Engineer: The starting design is a nanobody against a peptidoglycan lytic exotransglycosylase from Enterobacterales, possibly just one domain of it.

Target: MKFSLSQWSRLGMLCAMLVLAGCAGKKQRVSYDPHAYDEAIEDAADEYDIDARLITAMIKVESGFNPSAVSQSNAIGLMQLKADTAGCDAYRYKGKRGCPDEDDLLDPDTNIDLGAAYLAVLQKQQLKGIDDPVTLRYATIIAYVNGTGALLRTFSSNRQQAISIINTLSPDAFNWHVRKYHPAPQAPRHLMKVETAYEQL

Starting design: QVQLQESGGGLVQAGGSLRLSCKASGITVRNILITWYRQAPGKERELVALISEQGKTATVDSVKGRFTISRDNVQNTVYLEMNNLKPEDTAVYYCNAAVLKRDKAYWGQGTQVTVSS

Predicted starting complex, target first:
């Protein structure tokens, strides 16, 4: 029950009577332990054959290890999953029907499990055929934030042809192409952030 | 000063052949990613063929088996050999050199290819 306290000046009403004593407070900073989820990360990495270091780097960039993070677009938890898109794909990959509840995504173990399953959807199904493991990691990060379709269309309107072109490129040339030609400028910026985190781990 | 100069375009009948050249100056084409693009009137620019800095090549499906990209490091030139040309190949063809170490791409001015039926 929230009510009436949504007013403008809850602090103002109380502080008007005893401002000095009643309004004294201090800002509390929350520091999230980057190692709190190591076991869940390793378990998910083993289950889906996904690089644990990539999972950790994604968590750092997506939520800063805050399991309660919720974005304006309703991306939820440690890996910032949307229940009705990536969540549904992760369920299907696991052989489950439907999509997860949004409250399930607030649970750290569930969020990491489904996030790693979604990374497996990207790497093992949607981006299947990329030969170079570094290029595959880059492509996975781009697809995570902006979808596989947008990435592949920068190379070709035909998916298999796009994969063939990608395989002619070094990882550096792939990264350069995405920075110059991806239609969403946040995608290459996100790749840079995740790769920076990845290299520091 | 880096320049790319395309040549070899023109008017050709369907079924004919052309060889486009992209001659570079101010850079060497050796170990540089070179891409041929084309743009038909009213259409988006599309990738046609590339040769990577490692020497690997690719062509898009619509021209596979008809177009071949190659590099001549002595002449500092990249070629696009176009065979069995079709009216839908009509476009301005551009070469692009991506120089990763400079974080720059260089474009030629384009060469017109027109395929009549």
């Amino acid at each position: 029950m929230k009510f009436s306290l949504s007013q403008w000046s809850r602090l103002g009403m109380l502080c008007a009577m005893l401002v000095l004593a009643g309004c004294a407070g201090k800002k509390q900073r929350v520091s999230y332990d980057p190692h709190a989820y190591d076991e869940a990360i390793e378990d998910a990495a083993d289950e889906y054959d996904i690089d644990a270091r990539l999972i950790t780097a994604m968590i750092k960039v997506e939520s800063g290890f805050n399991p309660s993070a919720v974005s304006q677009s309703n991306a939820i938890g440690l890996m910032q999953l949307k229940a009705d898109t990536a969540g549904c794909d992760a369920y299907r990959y696991k052989g489950k029907r439907g999509c997860p509840d949004e409250d399930d995504l607030l649970d750290p173990d569930t969020n990491i499990d489904l996030g790693a399953a979604y990374l497996a959807v990207l790497q093992k199904q949607q981006l299947k055929g990329i030969d170079d493991p570094v290029t595959l990691r880059y492509a996975t990060i781009i697809a995570y934030v902006n979808g596989t379709g947008a990435l592949l269309r920068t190379f070709s309107s035909n998916r298999q042809q796009a994969i063939s072109i990608i395989n002619t490129l070094s990882p550096d040339a792939f990264n350069w192409h995405v920075r110059k030609y991806h239609p969403a400028p946040q995608a290459p910026r996100h790749l840079m952030k995740v790769e920076t985190a990845y290299e520091q781990l | 000063q880096v320049q790319l100069q395309e040549s070899g375009g023109g008017l050709v009948q369907a079924g004919g052949s052309l060889r486009l050249s992209c001659k570079a100056s101010g850079i060497t084409v050796r170990n540089i990613l070179i891409t041929w693009y084309r743009q038909a009137p009213g259409k988006e620019r599309e990738l046609v063929a590339l040769i990577s800095e490692q020497g690997k090549t690719a062509t898009v499906d619509s021209v596979k088996g008809r177009f071949t990209i190659s590099r001549d490091n002595v002449q500092n030139t990249v070629y696009l050999e176009m065979n069995n040309l079709k009216p839908e190949d009509t476009a301005v063809y551009y070469c692009n050199a991506a120089v990763l170490k400079r974080d720059k791409a260089y474009w030629g001015q384009g060469t017109q290819v027109t395929v009549s039926s």

How does it sit?

Analyst: Every structure and binding effect here is computed, not measured. Numbering is sequential along each chain, with no antibody scheme. The nanobody covers a mostly helical stretch of the target, from Gln161 to Tyr181.

In CDR1, Leu33 rests on the target's loop residue Leu169. In CDR2, Leu50, Ser52 and Lys56 gather around Thr168, with Ser52 hydrogen-bonding to its backbone. Glu53 hydrogen-bonds to Ser170, which Gln54 also touches, and Ala58 meets Ile165. Thr59 and the framework's Val60 and Asp61 contact Gln161. In CDR3, Ala98, Leu100, Asp103 and Ala105 surround the target's Trp176.

Engineer: The first step is D103G, in CDR3. Is that variant predicted to bind more weakly than the starting design, or more strongly?

Analyst: Much more weakly, by prediction. Asp103 hydrogen-bonds to the target's Trp176 and forms salt bridges with Arg179 and Lys180. With glycine, no reliable binding arrangement emerges. Losing the carboxylate beside those positive charges is a likely cause, and glycine may also loosen the loop.

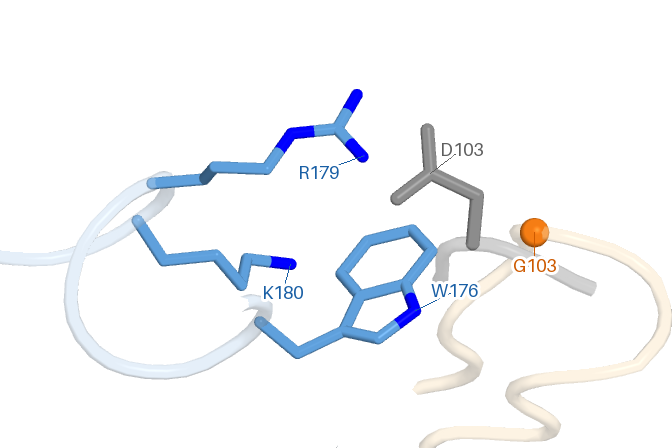
D103G beside the target's Trp176, Arg179 and Lys180, with the old side chain gray, the new one orange and target residues blue. Dashes in these pictures mark polar contacts in a single prediction; some don't hold up in repeat predictions, and the text doesn't count them.

Engineer: Would L33P, E53T, A58G and K104V together be worth keeping?

Analyst: No, predicted binding declines steeply. The binder's Leu33 lay against Leu169, Glu53 bonded to Ser170, Ala58 met Ile165 and Lys104 grazed Trp176. The variant cannot be placed with confidence. Proline and glycine could disturb the backbone, but no single edit can be blamed.

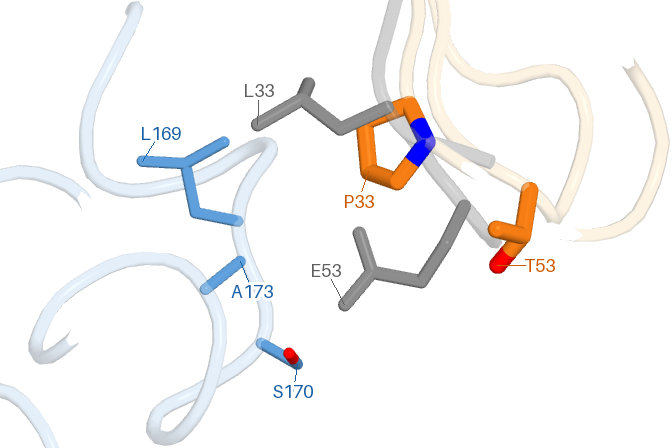
L33P and E53T laid onto the earlier design's pose, near the target's Leu169, Ser170 and Ala173.

Engineer: Would K104R alone be expected to bind less well than the running best?

Analyst: No, comparable binding is expected. Arginine keeps the positive charge and, like lysine, only brushes the target's Trp176, which suggests a peripheral position. The binder's Asp61 loses touch with Gln161 at no evident cost. The starting design stays.

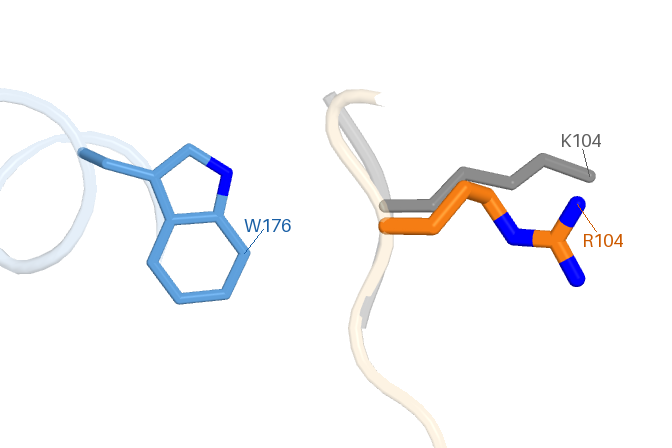
K104R beside the target's Trp176.

Engineer: Is the binder improved by Q54E, T59S, N96L and D103L?

Analyst: It appears not; predicted binding worsens sharply. Gln54 touched the target's Ser170, Thr59 made a backbone hydrogen bond to Gln161, and Asn96 skimmed Tyr181. No dependable pose remains. Leucine cannot replace Asp103's salt bridges, which fits the glycine result, though the other edits may contribute.

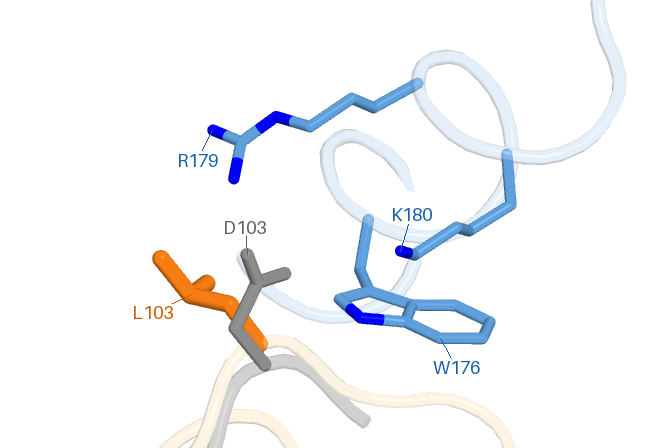
D103L beside the target's Trp176, Arg179 and Lys180.

Engineer: With K56R, A98V, L100I and A105E, would predicted binding be weaker than the running best, or stronger?

Analyst: Stronger, by prediction, and this becomes the running best. Arg56 keeps lysine's contact with the target's Thr168 and adds a hydrogen bond to the Asn167 backbone. Val98 stays against Trp176, and Ile100 covers Asp172, Ala173 and Trp176 as leucine did. Glu105 still touches Trp176 but also hydrogen-bonds to Tyr181, which alanine's side chain cannot do. Asp103 loses its salt bridge to Lys180. The new hydrogen bonds may outweigh that, but the credit belongs to the set.

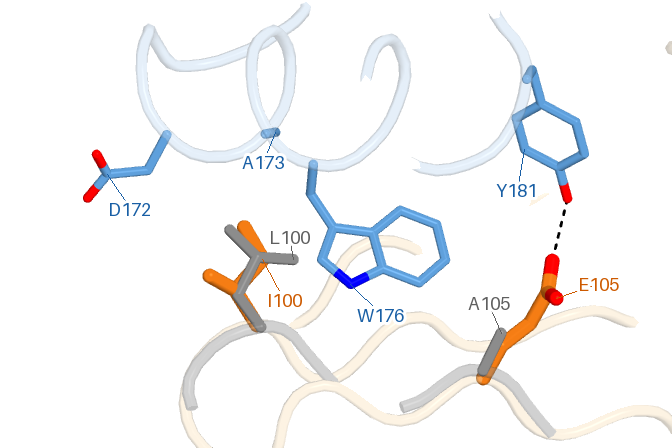
L100I and A105E with the target's Asp172, Ala173, Trp176 and Tyr181.

Engineer: If A58L were added in CDR2, would it be worth keeping?

Analyst: Yes, modelled binding improves, so it joins the running best. Alanine was by now touching the target's Ile165 and Thr168, and leucine extends to Ser164 as well. The larger nonpolar side chain probably covers this helix face more fully. The gain comes even though Ser52's hydrogen bond to Thr168 and Thr59's to Gln161 disappear.

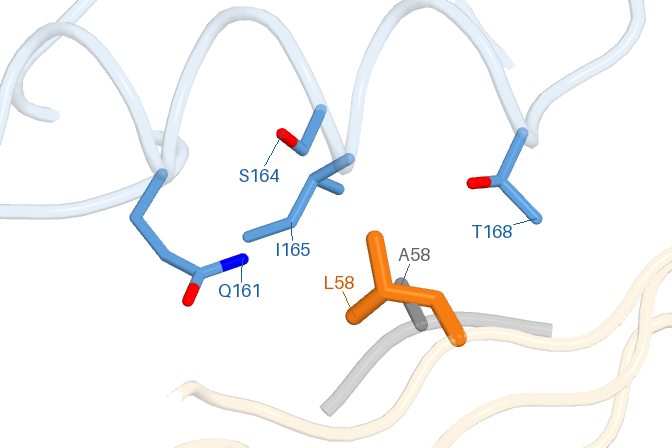
A58L with the target's Gln161, Ser164, Ile165 and Thr168.

Engineer: Would L58S be expected to bind less well than the running best?

Analyst: Yes, weaker binding is predicted. Serine reaches only the target's Thr168, giving up Ser164 and Ile165. A small polar group seems a poor match for Ile165's hydrocarbon surface. Leu58 stays.

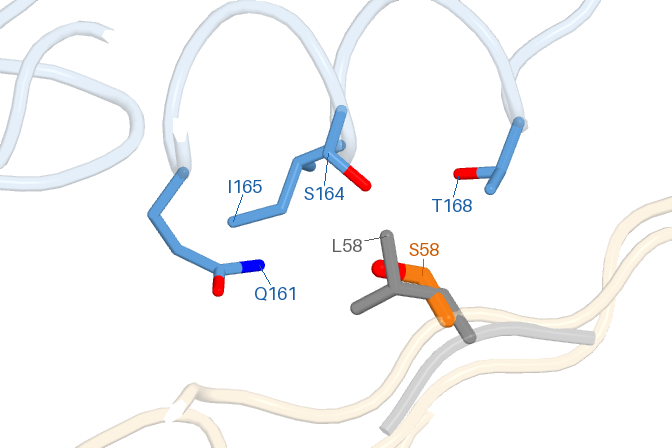
L58S with the target's Gln161, Ser164, Ile165 and Thr168.

Engineer: Do R56G, L58I, D103T and K104Q improve the binder?

Analyst: It appears not; computed binding is far worse. Ile58 keeps leucine's partners, but Gly56 loses the bond to the target's Asn167, and neither it nor Gln104 holds a steady contact. Thr103 only grazes Trp176 and Arg179, where aspartate had a hydrogen bond and a salt bridge. Ser52 regains its Thr168 bond, while Leu50 loses a contact it had picked up with Leu169. The losses at 56 and 103 are plausible causes, but cannot be separated.

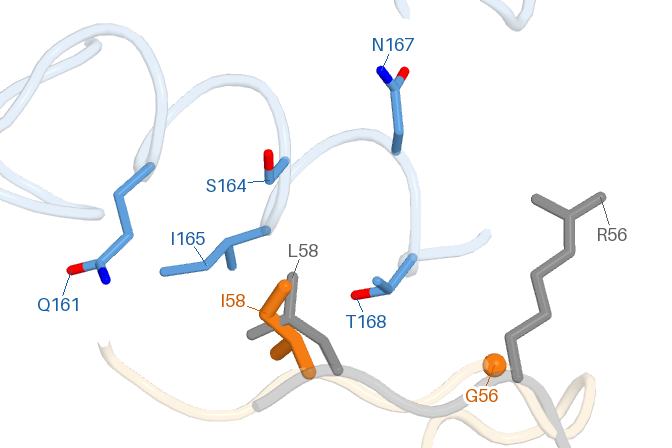
L58I and R56G with the target's Gln161, Ser164, Ile165, Asn167 and Thr168.

Engineer: Is E53N, in CDR2, predicted to bind more weakly than the running best, or more strongly?

Analyst: Much more weakly, as modelled. Yet asparagine still hydrogen-bonds to the target's Ser170. Ser52 also regains its Thr168 bond and Gln54 settles against Ser170, though Leu50 leaves Leu169. These contacts don't explain so large a drop. Glutamate's charge or length may matter, and Glu53 stays.

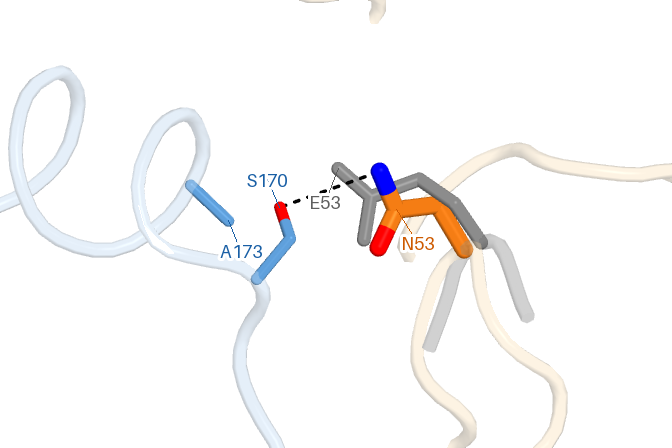
E53N beside the target's Ser170 and Ala173.

Engineer: If S52W, E53M, R56Q and L58I were adopted, would they be worth keeping?

Analyst: No, expected binding falls a long way, and no trustworthy pose is found. Before, Ser52 sat against the target's Thr168, Glu53 bonded to Ser170, Arg56 bonded to Asn167, and Leu58 lay along the helix. Tryptophan may crowd serine's spot, and methionine lacks glutamate's carboxylate, but their effects are entangled with the rest.

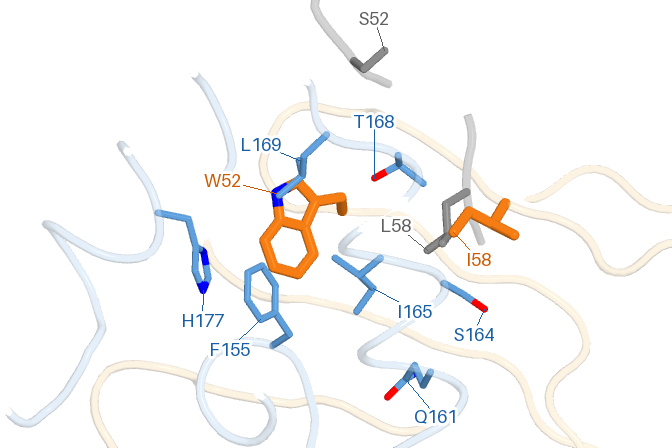
L58I and S52W with the target's Phe155, Gln161, Ser164, Ile165, Thr168, Leu169 and His177.

Engineer: Would L58F be expected to bind less well than the running best?

Analyst: No, similar binding is predicted. Phenylalanine keeps the target's Ser164, Ile165 and Thr168 and reaches Gln161 too, while Ser52's bond to Thr168 returns. There seems to be room for a ring, but leucine may already cover the useful surface. Leu58 is kept.

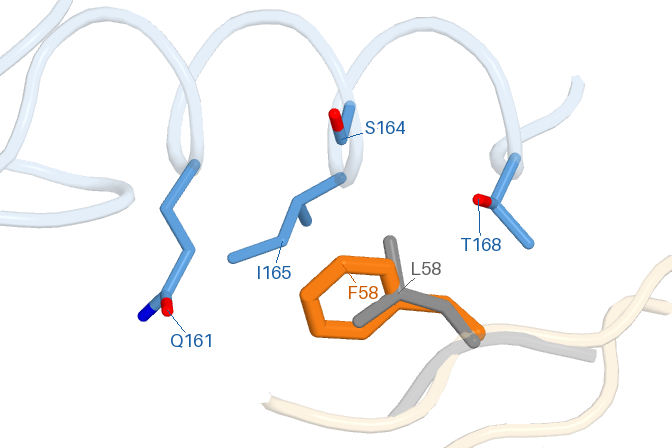
L58F with the target's Gln161, Ser164, Ile165 and Thr168.

Engineer: Is the binder improved by V98W, in CDR3?

Analyst: It appears not; predicted binding worsens greatly. Valine sits against the target's Trp176, whereas the tryptophan variant has no credible placement. Its large ring system probably cannot fit in that space.

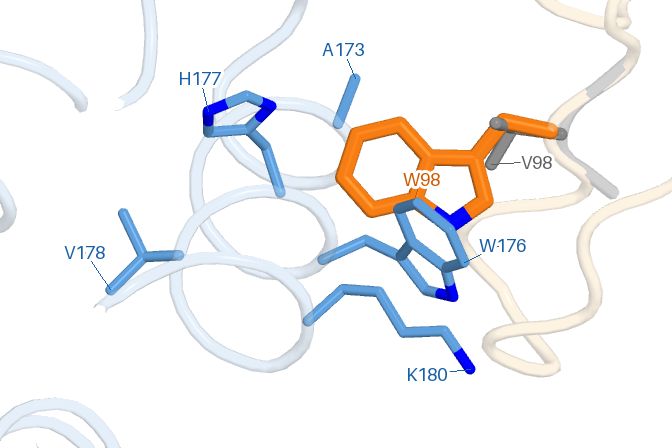
V98W laid onto the earlier design's pose, near the target's Ala173, Trp176, His177, Val178 and Lys180.

Engineer: And with V98L, is predicted binding weaker than the running best, or stronger?

Analyst: Weaker, by prediction, though less severely than with tryptophan. Leucine keeps the target's Trp176 and adds Ala173, but the binder's Leu50 comes off Leu169. The longer side chain may nudge the nanobody out of position, so added contact need not mean a better fit. Val98 stays.

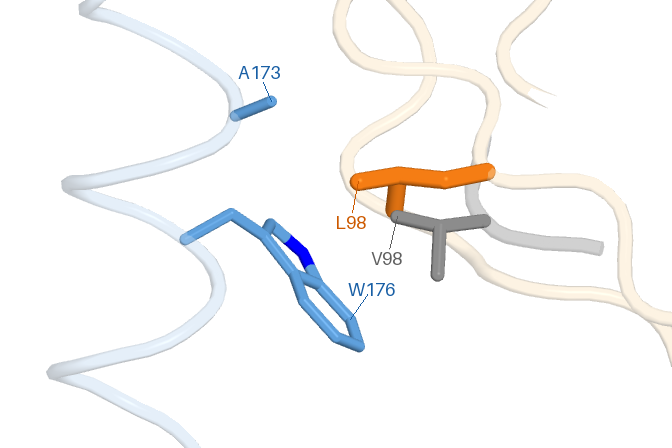
V98L beside the target's Ala173 and Trp176.

Engineer: Would S52Q, Q54T, R56N and E105L be worth keeping?

Analyst: No, modelled binding declines heavily, with no convincing pose. Ser52 touched the target's Thr168, and Gln54 only brushed Ser170. Asparagine may be too short for Arg56's bond to Asn167, and leucine cannot make Glu105's bond to Tyr181. Which edit matters most is unresolved.

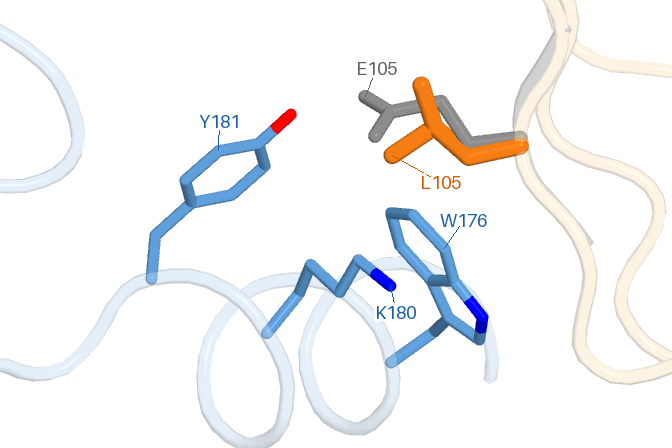
E105L laid onto the earlier design's pose, near the target's Trp176, Lys180 and Tyr181.

Engineer: Would I100W, in CDR3, be expected to bind less well than the running best?

Analyst: Yes, far weaker binding is predicted. In the running best, isoleucine lies on the target's Asp172 and Ala173; tryptophan trades Asp172 for Trp176. The binder's Ser52, Glu53 and Gln54 gain hydrogen bonds to the target backbone, but Leu50 loses Leu169, Val60 loses Gln161 and Glu105 loses Trp176. Such scattered changes suggest that the bulk shifts the whole interface.

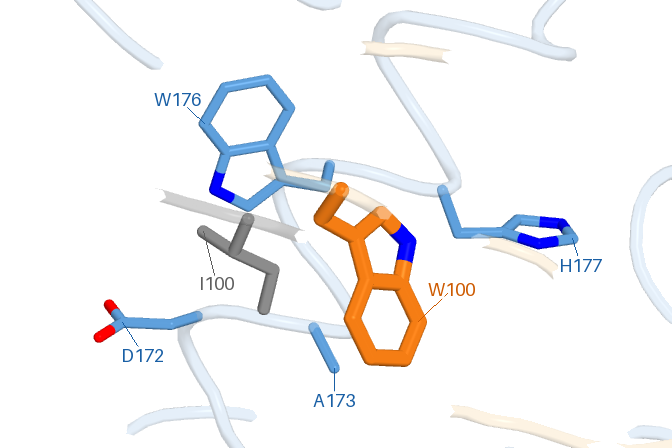
I100W with the target's Asp172, Ala173, Trp176 and His177.

Engineer: Is the binder improved by I100E?

Analyst: It appears not; predicted binding is much poorer, and the pose becomes uncertain. Glutamate would replace a nonpolar contact with a negative charge beside the target's Asp172, so repulsion is a reasonable explanation. Ile100 stays.

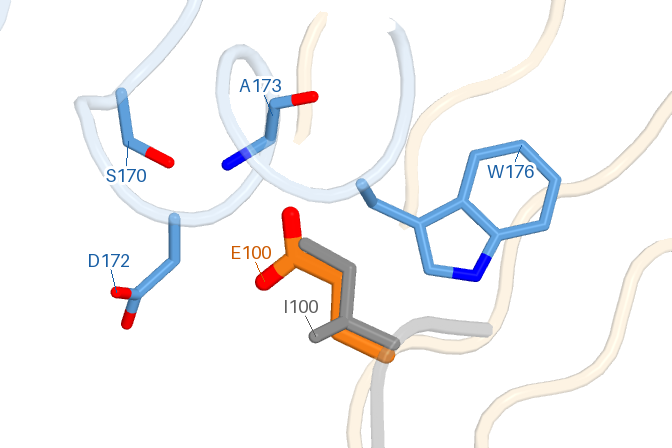
I100E with the target's Ser170, Asp172, Ala173 and Trp176.

Engineer: Which design is best overall?

Analyst: The one from step six, carrying K56R, A58L, A98V, L100I and A105E. It is predicted to bind far better than the start, with a confidently modelled interface.

Final design: QVQLQESGGGLVQAGGSLRLSCKASGITVRNILITWYRQAPGKERELVALISEQGRTLTVDSVKGRFTISRDNVQNTVYLEMNNLKPEDTAVYYCNAVVIKRDKEYWGQGTQVTVSS

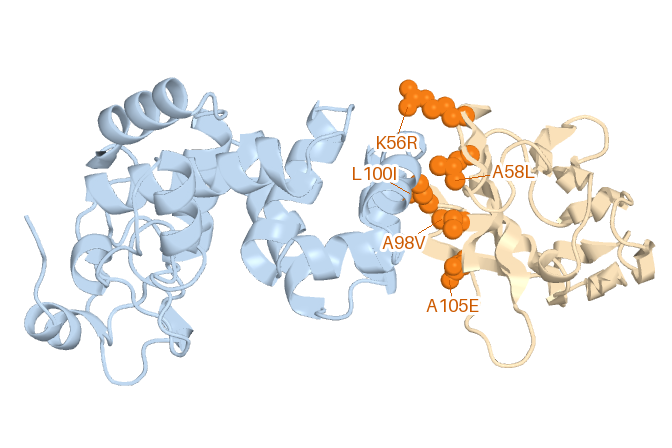
The whole final complex, with the target pale blue, the binder pale orange and side chains that differ from the start as orange spheres.

Engineer: What does this target want from a binder?

Analyst: The predictions favor nonpolar side chains of suitable size, flanked by particular polar partners. Binder position 58 suits leucine or phenylalanine against the target's Ser164, Ile165 and Thr168. Position 98 suits compact valine against Trp176, and position 100 a medium aliphatic residue such as isoleucine over Asp172 and Ala173. Leu33 and Leu50 cover the target's Leu169, and Leu50 loses that contact in several variants predicted to be weaker, though that does not establish cause.

Among polar binder residues, the predictions favor keeping Asp103 facing Trp176 and Arg179, and Glu53 facing Ser170. Arg56 to the Asn167 backbone and Glu105 to Tyr181 look helpful, but are supported only as part of a group.

The predictions argue against removing the carboxylate at 53 or 103, a small polar residue at 58, larger side chains such as leucine or tryptophan at 98, and tryptophan or a negative charge at 100.